Client: What is the target, and where does the binder sit?

Consultant: It is a HigB family toxin from a type II toxin-antitoxin system in Bacteroidota. The binder, an antibody Fv, covers a site made of a short helix, a strand with its adjoining loop, and the C-terminal stretch.

Client: The target sequence is: MNNIVSLKTLKEHWQRSGRDDSEEQLKAWYHEAKKATWQNPNEVETQYKNASIVGDNRIVFNICGNKYRLVVKVNYKAQWIFIRFVGTHKEYDKIDVTTI

The starting design is: VH: DVQLQESGPSLVKPSQTLSLTCSVTGDSIDLDRWSWIRKFPGNRLEYMGYVTYGGSTHYNPSLKSRISITRDTSKNQYYLDLNSVTTEDTATYYCANLIRFYWGQGTLVTVSA VL: DIVLTQSPATLSVTPGNSVSLSCRASQSIDYNLHWYQQKSHESPRLLIKAASSRMSGIPSRFSGSGSGTDFTLSINSVETEDFGMYFCQQIMSRNRTFGGGTKLEIK

Structure prediction before any mutation:
Amino acid sequence: MNNIVSLKTLKEHWQRSGRDDSEEQLKAWYHEAKKATWQNPNEVETQYKNASIVGDNRIVFNICGNKYRLVVKVNYKAQWIFIRFVGTHKEYDKIDVTTI
Amino acid sequence: DVQLQESGPSLVKPSQTLSLTCSVTGDSIDLDRWSWIRKFPGNRLEYMGYVTYGGSTHYNPSLKSRISITRDTSKNQYYLDLNSVTTEDTATYYCANLIRFYWGQGTLVTVSA
Amino acid sequence: DIVLTQSPATLSVTPGNSVSLSCRASQSIDYNLHWYQQKSHESPRLLIKAASSRMSGIPSRFSGSGSGTDFTLSINSVETEDFGMYFCQQIMSRNRTFGGGTKLEIK
Repeated sequence: MNNIVSLKTLKEHWQRSGRDDSEEQLKAWYHEAKKATWQNPNEVETQYKNASIVGDNRIVFNICGNKYRLVVKVNYKAQWIFIRFVGTHKEYDKIDVTTI
Repeated sequence: DVQLQESGPSLVKPSQTLSLTCSVTGDSIDLDRWSWIRKFPGNRLEYMGYVTYGGSTHYNPSLKSRISITRDTSKNQYYLDLNSVTTEDTATYYCANLIRFYWGQGTLVTVSA
Repeated sequence: DIVLTQSPATLSVTPGNSVSLSCRASQSIDYNLHWYQQKSHESPRLLIKAASSRMSGIPSRFSGSGSGTDFTLSINSVETEDFGMYFCQQIMSRNRTFGGGTKLEIK
């Protein structure tokens, strides 16, 4: 992908107390997504079989099994990813993934 | 596994409120976005709207003056209220989670005098 | 509202032949389209998500293609178990509208 907005959002998550176990997998995700050339949601799911396609070009990734959720919006034409949410499964249950 | 089951009256009189319950059972899963869909005679599907686990809603604009979707997370139940029904509201009503693609069996509701 | 127009309304086919079902959106929805099958007295079954991703357990004779406004569900060598209703659904907007459906029936 040409750009991911932003690594800072991921850093703020894993720097919170009790969230440092997410750092390694969030960095791995960021590096893999930066290298990727996903042209459609199906290519995302080929690489991340447990990702959820939730509409409005939004994808939900599982981080550290089911412990954390990462919500992104993808502009496939521009090859940009916008990080909309990262948090625990419990925090994720309180949001509307299509508007966050 | 997650199971969804619709329950409520099978017959409702015109001008009354149609009220249905979706009961969710199975493994402890916090699934988000619980939808109601209906299938009319003649096999047309209509998306009615959703409620999130946190209580946020979105409704089909054609229904927004008559519809309410609510939830009780302590009971794992999701509710549909459709006000001021007419015979045109006769349909099979489904609850579903359209992110994980779980569907209830459907319940036929007939609106007739 | 995003309107989905499915054509044809009814498609009669002899088993063994191949068919294509069309779904056209009133505006671009990128890849935000699902295909469902619904047989009599059953709940809808998801066949294809996001235009072309076949669900686990769906036979390979089913395939989806298209993006933007024009989408196709293809069934190669139709089997007797394939008869029933087929619906497209857009997931671009929160009001996840369905198409009017195509009935696939034996010729």

Consultant: Numbering runs sequentially along each chain, without an antibody scheme. Every structure and outcome here is a model's prediction, untested by experiment.

Client: Tell me whether heavy-chain Gly54Glu with light-chain Tyr31Glu improves affinity.

Consultant: No, predicted affinity drops sharply, and no reliable pose emerges. Heavy-chain Gly54 grazes target Asp93 and Lys94, while light-chain Tyr31 rests against target Asn40 and Pro41. Glutamate may repel Asp93 at the first position or poorly replace a ring at the second; the pair cannot be separated.

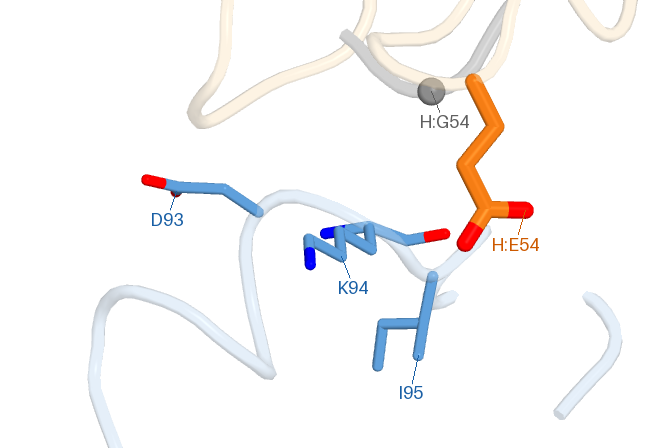
Heavy-chain Gly54Glu is laid onto the earlier pose near target Asp93, Lys94 and Ile95, with the old side chain gray, the new orange and the target blue. The close-ups each come from a single predicted structure, whose polar contacts are dashed; some don't hold up in repeat predictions, and the text doesn't count them.

Client: What is the binding consequence of light-chain Asp30Glu?

Consultant: None, as predicted. Either acid hydrogen-bonds to target Asn57, so the extra length seems tolerated, though a little packing disappears elsewhere. The start remains the running best.

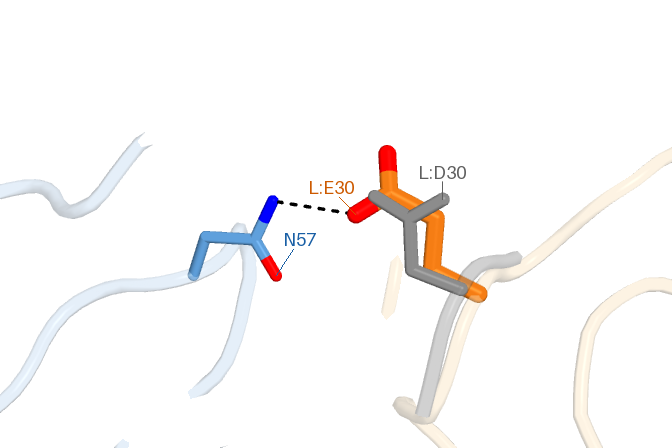
Light-chain Asp30Glu is shown with target Asn57.

Client: Could heavy-chain Asp32Ala with Thr52Lys cost the binder some grip?

Consultant: Yes, the predicted grip loosens, and the pose becomes uncertain. In the starting design, heavy-chain Asp32 only brushes target Ile95 and Val97, whereas Thr52 packs against target Asp96. Lysine could in principle pair with that acid, but may fit the space badly. Either edit could be responsible.

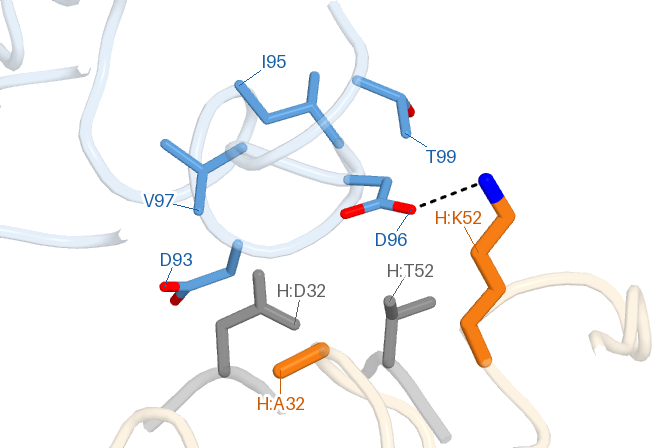
Heavy-chain Thr52Lys and Asp32Ala are shown with target Asp93, Ile95, Asp96, Val97 and Thr99.

Client: Is the interaction likely to be reinforced by heavy-chain Thr52Ala alone?

Consultant: No, it is predicted to be badly undermined, with no dependable pose. Alanine lacks the hydroxyl and methyl groups that threonine carries beside target Asp96. I infer that this spot in CDR-H2 needs a close fit, which threonine's compact, branched shape supplies.

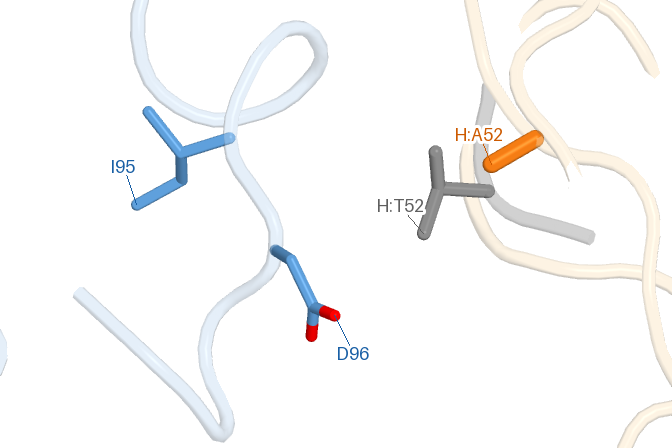
Heavy-chain Thr52Ala is shown with target Ile95 and Asp96.

Client: Predict the consequence of heavy-chain Arg33Leu with Ser56Arg for target engagement.

Consultant: Probably much stronger engagement, making this the running best. Heavy-chain Arg33 gives up a salt bridge to target Asp96 and a hydrogen bond to Thr98, and leucine instead packs against Val97 and Thr98. Heavy-chain Ser56 has no lasting contact, but arginine there lies along target Asp96 and hydrogen-bonds to the Lys94 backbone.

Elsewhere, heavy-chain Asp30 trades packing on target His89 for a salt bridge with Arg69. The pair plausibly gives valine a nonpolar partner while keeping positive charge near Asp96, but neither edit can take sole credit.

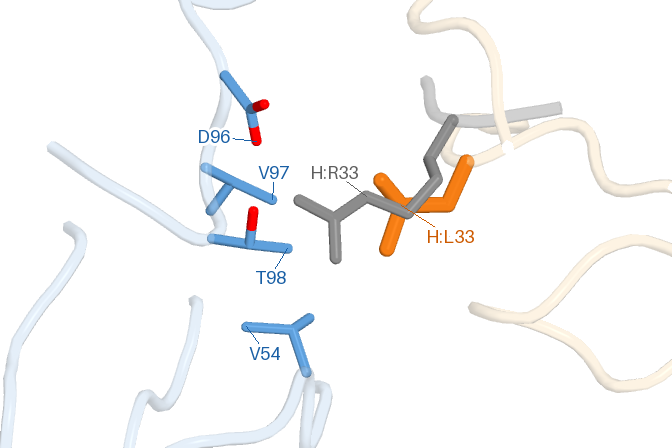
Heavy-chain Arg33Leu is shown with target Val54, Asp96, Val97 and Thr98.

Client: Tell me whether light-chain Asn32Phe with Ser52Gly improves affinity from there.

Consultant: No, computed affinity drops steeply, and the model finds no convincing pose. Light-chain Asn32 hydrogen-bonds to target Asn57 and the backbone of Asp56 and Asn57, while Ser52 bonds to target Asn42. Neither replacement has a side chain capable of those bonds, and the ring may also crowd the loop. Their shares of the loss are unknown.

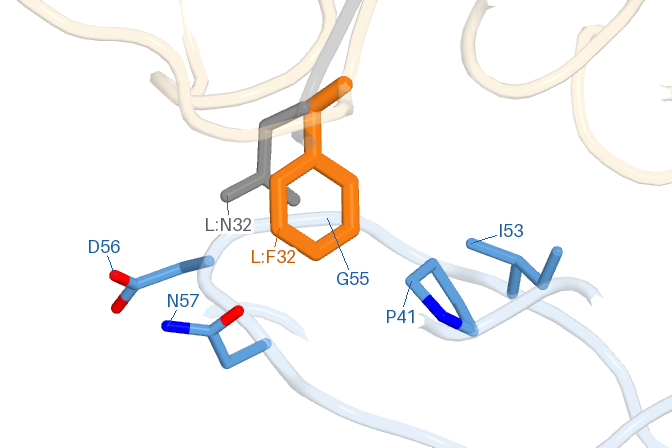
Light-chain Asn32Phe is shown with target Pro41, Ile53, Gly55, Asp56 and Asn57.

Client: Give me a verdict on heavy-chain Leu33Gly.

Consultant: Decline, in predicted binding. Glycine loses leucine's packing against target Val97 and Thr98, and heavy-chain Arg56 comes away from target Asp96. Like charges also approach: heavy-chain Asp30 nears target Asp93, and heavy-chain Arg100 nears target Arg69. Leucine thus appears to contribute in its own right, perhaps by steadying the surrounding contacts.

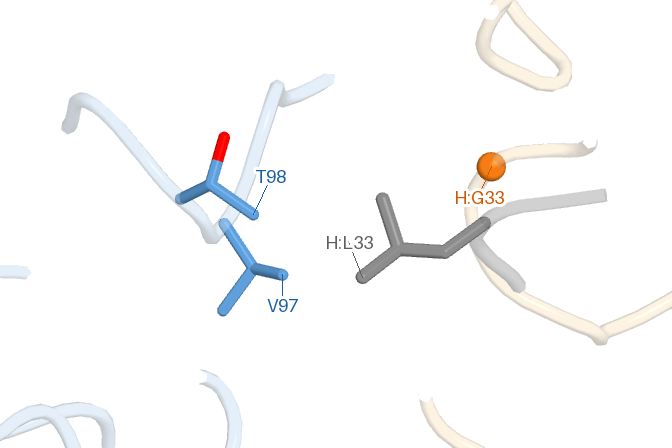
Heavy-chain Leu33Gly is shown with target Val97 and Thr98.

Client: Could heavy-chain Ile29Leu with Tyr50Trp cost some grip?

Consultant: Yes, the modelled grip loosens. Heavy-chain Tyr50 hydrogen-bonds to target Asp96 and Thr98, while tryptophan hardly reaches either, and heavy-chain Thr52 also loses its packing on Asp96. The leucine drops Ile29's faint touch on target His89. A new salt bridge from light-chain Arg94 to Asp96 does not compensate. I suspect the missing tyrosine hydroxyl, though that edit is not isolated.

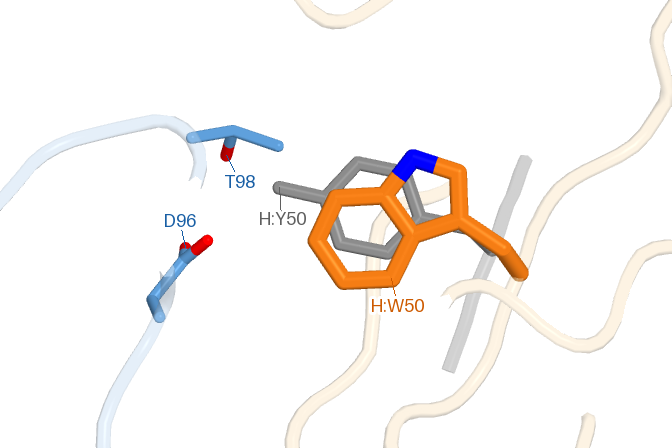
Heavy-chain Tyr50Trp is shown with target Asp96 and Thr98.

Client: Is light-chain Asp30Asn likely to reinforce the interaction?

Consultant: No, the prediction is that it undermines it. The hydrogen bond to target Asn57 fades to a glancing contact. Since glutamate keeps that bond and similarly sized asparagine does not, a carboxylate, which is a strong acceptor, seems to matter more than length.

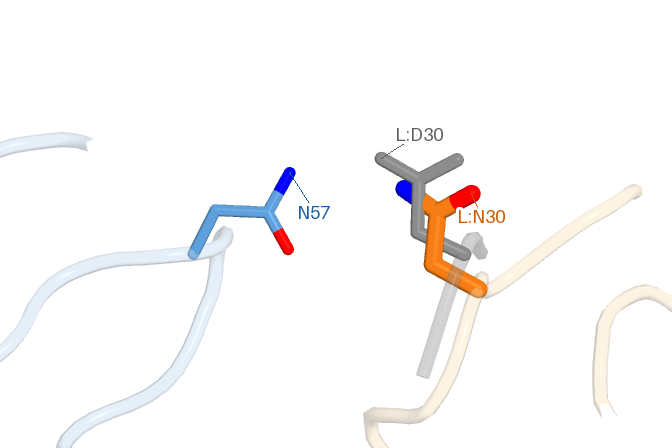
Light-chain Asp30Asn is shown with target Asn57.

Client: What do you predict for heavy-chain Thr52Arg with light-chain Ala50Asp?

Consultant: Probably much weaker engagement, with no trustworthy pose. Heavy-chain Thr52 again surrenders its place against target Asp96, this time to a long side chain. Light-chain Ala50 nestles against target Pro41 and Ile53, nonpolar surroundings where a charge would probably be costly. Either change might be enough.

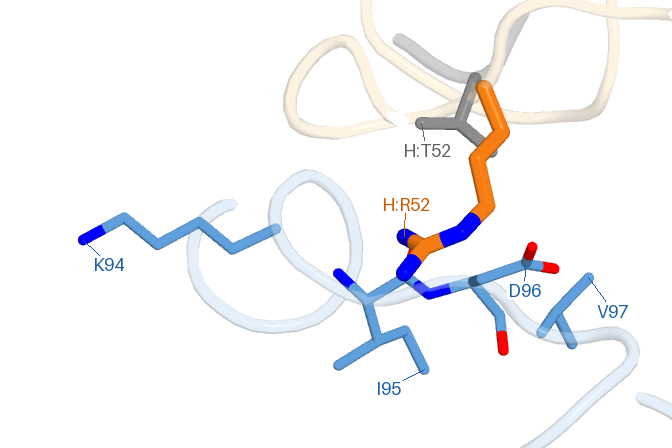
Heavy-chain Thr52Arg is laid onto the earlier pose near target Lys94, Ile95, Asp96 and Val97.

Client: Tell me whether heavy-chain Leu33Tyr with light-chain Ser52Thr improves affinity.

Consultant: No, expected affinity drops. Tyrosine retains leucine's packing on target Val97 and Thr98 and adds hydrogen bonds to Asp96 and the Val97 backbone. Threonine keeps serine's bond to target Asn42. The local contacts therefore do not explain the decline. Farther off, light-chain Asn32 loses its bonds to the backbone of target Asp56 and Asn57, and light-chain Ala50 leaves target Pro41, so added bulk may shift the fit.

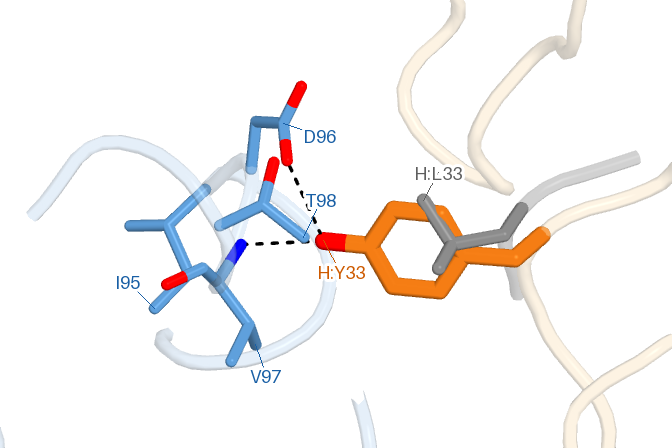
Heavy-chain Leu33Tyr is shown with target Ile95, Asp96, Val97 and Thr98.

Client: What verdict describes light-chain Asp30Gly with Ala50Ser?

Consultant: Decline, according to the prediction. Glycine abandons the hydrogen bond to target Asn57, and light-chain Asn32 loses its bond to that residue's backbone. Serine still touches target Pro41, but no longer Ile53. This fits a preference for an acid at light-chain position 30 and a nonpolar residue at 50, without showing which matters more.

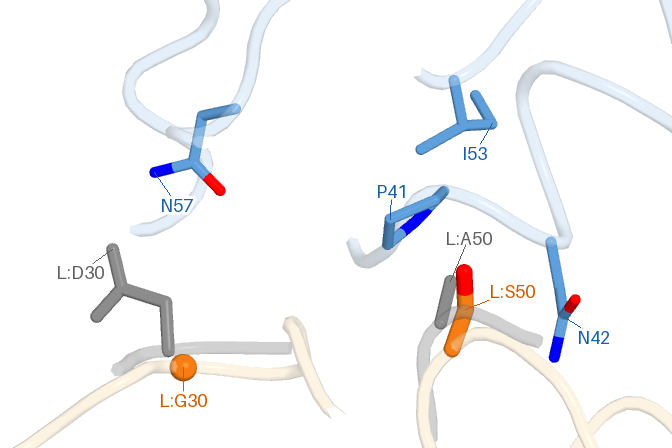
Light-chain Ala50Ser and Asp30Gly are shown with target Pro41, Asn42, Ile53 and Asn57.

Client: Could heavy-chain Tyr50Asn with light-chain Ser53Trp cost some grip?

Consultant: Yes, the computed grip loosens. Asparagine seems too short to replace tyrosine's bonds to target Asp96 and Thr98, and holds no steady contact. Tryptophan lies against target Asn42 and Thr46 but lacks serine's hydrogen bond to Asn42. The added packing apparently cannot offset the losses.

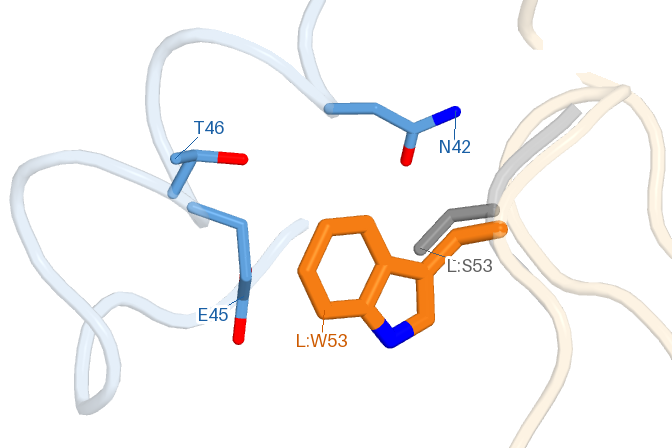
Light-chain Ser53Trp is shown with target Asn42, Glu45 and Thr46.

Client: Is the interaction likely to be reinforced by light-chain Tyr31Phe with Met92Gln?

Consultant: Yes, it is predicted to be reinforced, and this becomes the running best. Phenylalanine gives up tyrosine's hydrogen bond to the target Gln39 backbone, but stays against Asn40 and Pro41 and now packs on Tyr76 too. Glutamine donates a hydrogen bond to target Asp56, which methionine merely skims. Both plausibly help, though their effects are not separated.

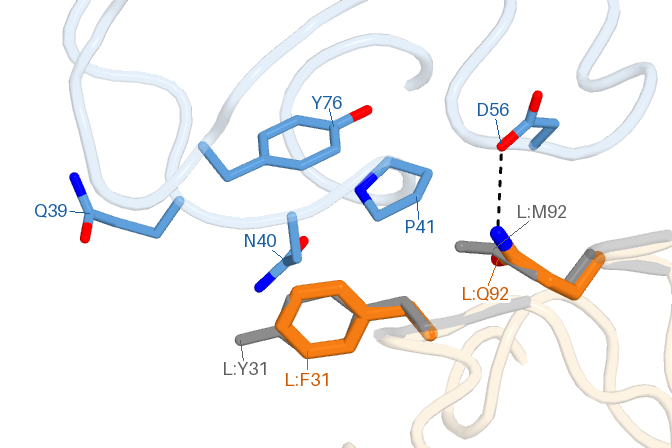
Light-chain Tyr31Phe and Met92Gln are shown with target Gln39, Asn40, Pro41, Asp56 and Tyr76.

Client: Predict the consequence of heavy-chain Gly54Ala with light-chain Ser53Thr.

Consultant: Probably weaker engagement. Alanine keeps glycine's backbone bond to target Asp93 and adds packing on Lys94, while threonine hydrogen-bonds to target Asn42, which serine only packs against in the running best. Those contacts do not account for the drop. Heavy-chain Arg56 does lose its bond to the Lys94 backbone, but the cause remains unclear.

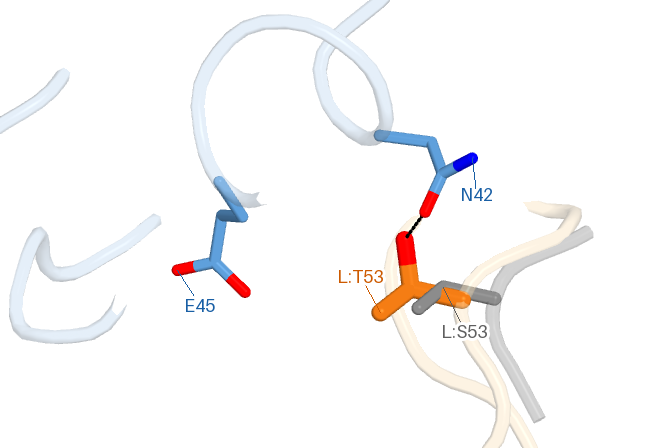
Light-chain Ser53Thr is shown with target Asn42 and Glu45.

Client: Tell me whether light-chain Ser53Gly improves affinity.

Consultant: Yes, predicted affinity improves, and the edit is kept. Glycine has little contact with target Asn42, where serine packs, but light-chain Lys49 and Ala50 gain backbone hydrogen bonds with that residue. Heavy-chain Ile29 also gains one with target His89. Removing the side chain may let CDR-L2 settle more comfortably around Asn42.

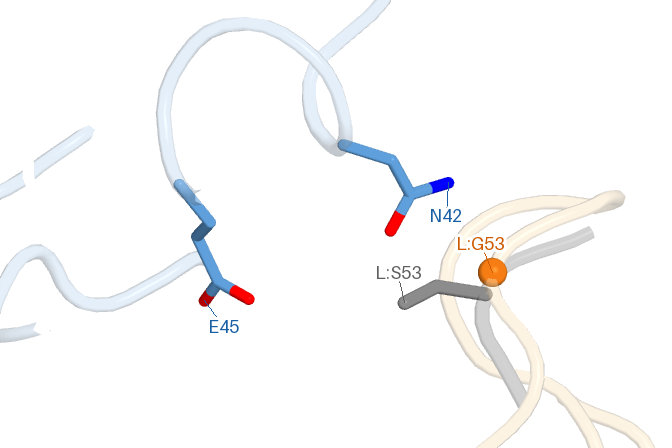
Light-chain Ser53Gly is shown with target Asn42 and Glu45.

Client: Which design is best overall?

Consultant: That last one, which carries heavy-chain Arg33Leu and Ser56Arg with light-chain Tyr31Phe, Ser53Gly and Met92Gln. It is predicted to bind far better than the start, with a confidently modelled interface.

Its sequence is: VH: DVQLQESGPSLVKPSQTLSLTCSVTGDSIDLDLWSWIRKFPGNRLEYMGYVTYGGRTHYNPSLKSRISITRDTSKNQYYLDLNSVTTEDTATYYCANLIRFYWGQGTLVTVSA VL: DIVLTQSPATLSVTPGNSVSLSCRASQSIDFNLHWYQQKSHESPRLLIKAASGRMSGIPSRFSGSGSGTDFTLSINSVETEDFGMYFCQQIQSRNRTFGGGTKLEIK

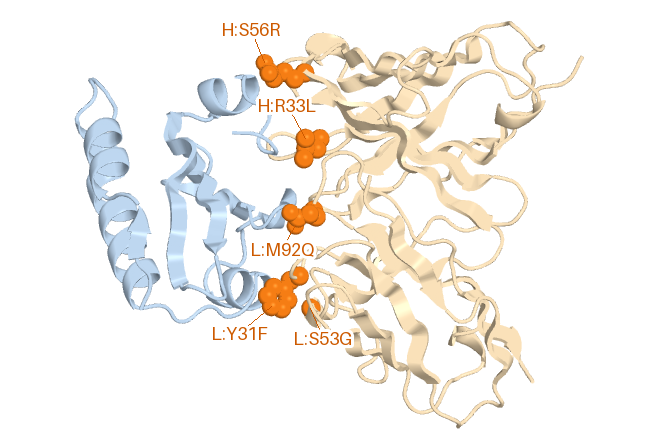
The whole final complex shows the target in pale blue, the binder in pale orange and the side chains that differ from the start as orange spheres.

Client: What does this target want from a binder?

Consultant: Along the target's Asp93 to Thr98 stretch, the predictions favor heavy-chain Leu33 for nonpolar packing, Tyr50 for hydrogen bonds, compact Thr52 against Asp96, Gly54 for a close backbone approach, and Arg56 alongside.

At target Asp56 and Asn57, they favor polar light-chain partners: an acid at 30, Asn32 and Gln92. Around target Pro41 and Asn42, they favor light-chain Phe31 and Ala50 for packing and Gly53 for room, with Lys49 pairing with target Glu45.

They disfavor replacing heavy-chain Tyr50 or Thr52, emptying heavy-chain position 33, neutralizing light-chain Asp30, and putting acids beside target Pro41, although several of these lessons rest on paired edits. Extra local contacts are no guarantee of a better prediction when bonds elsewhere give way.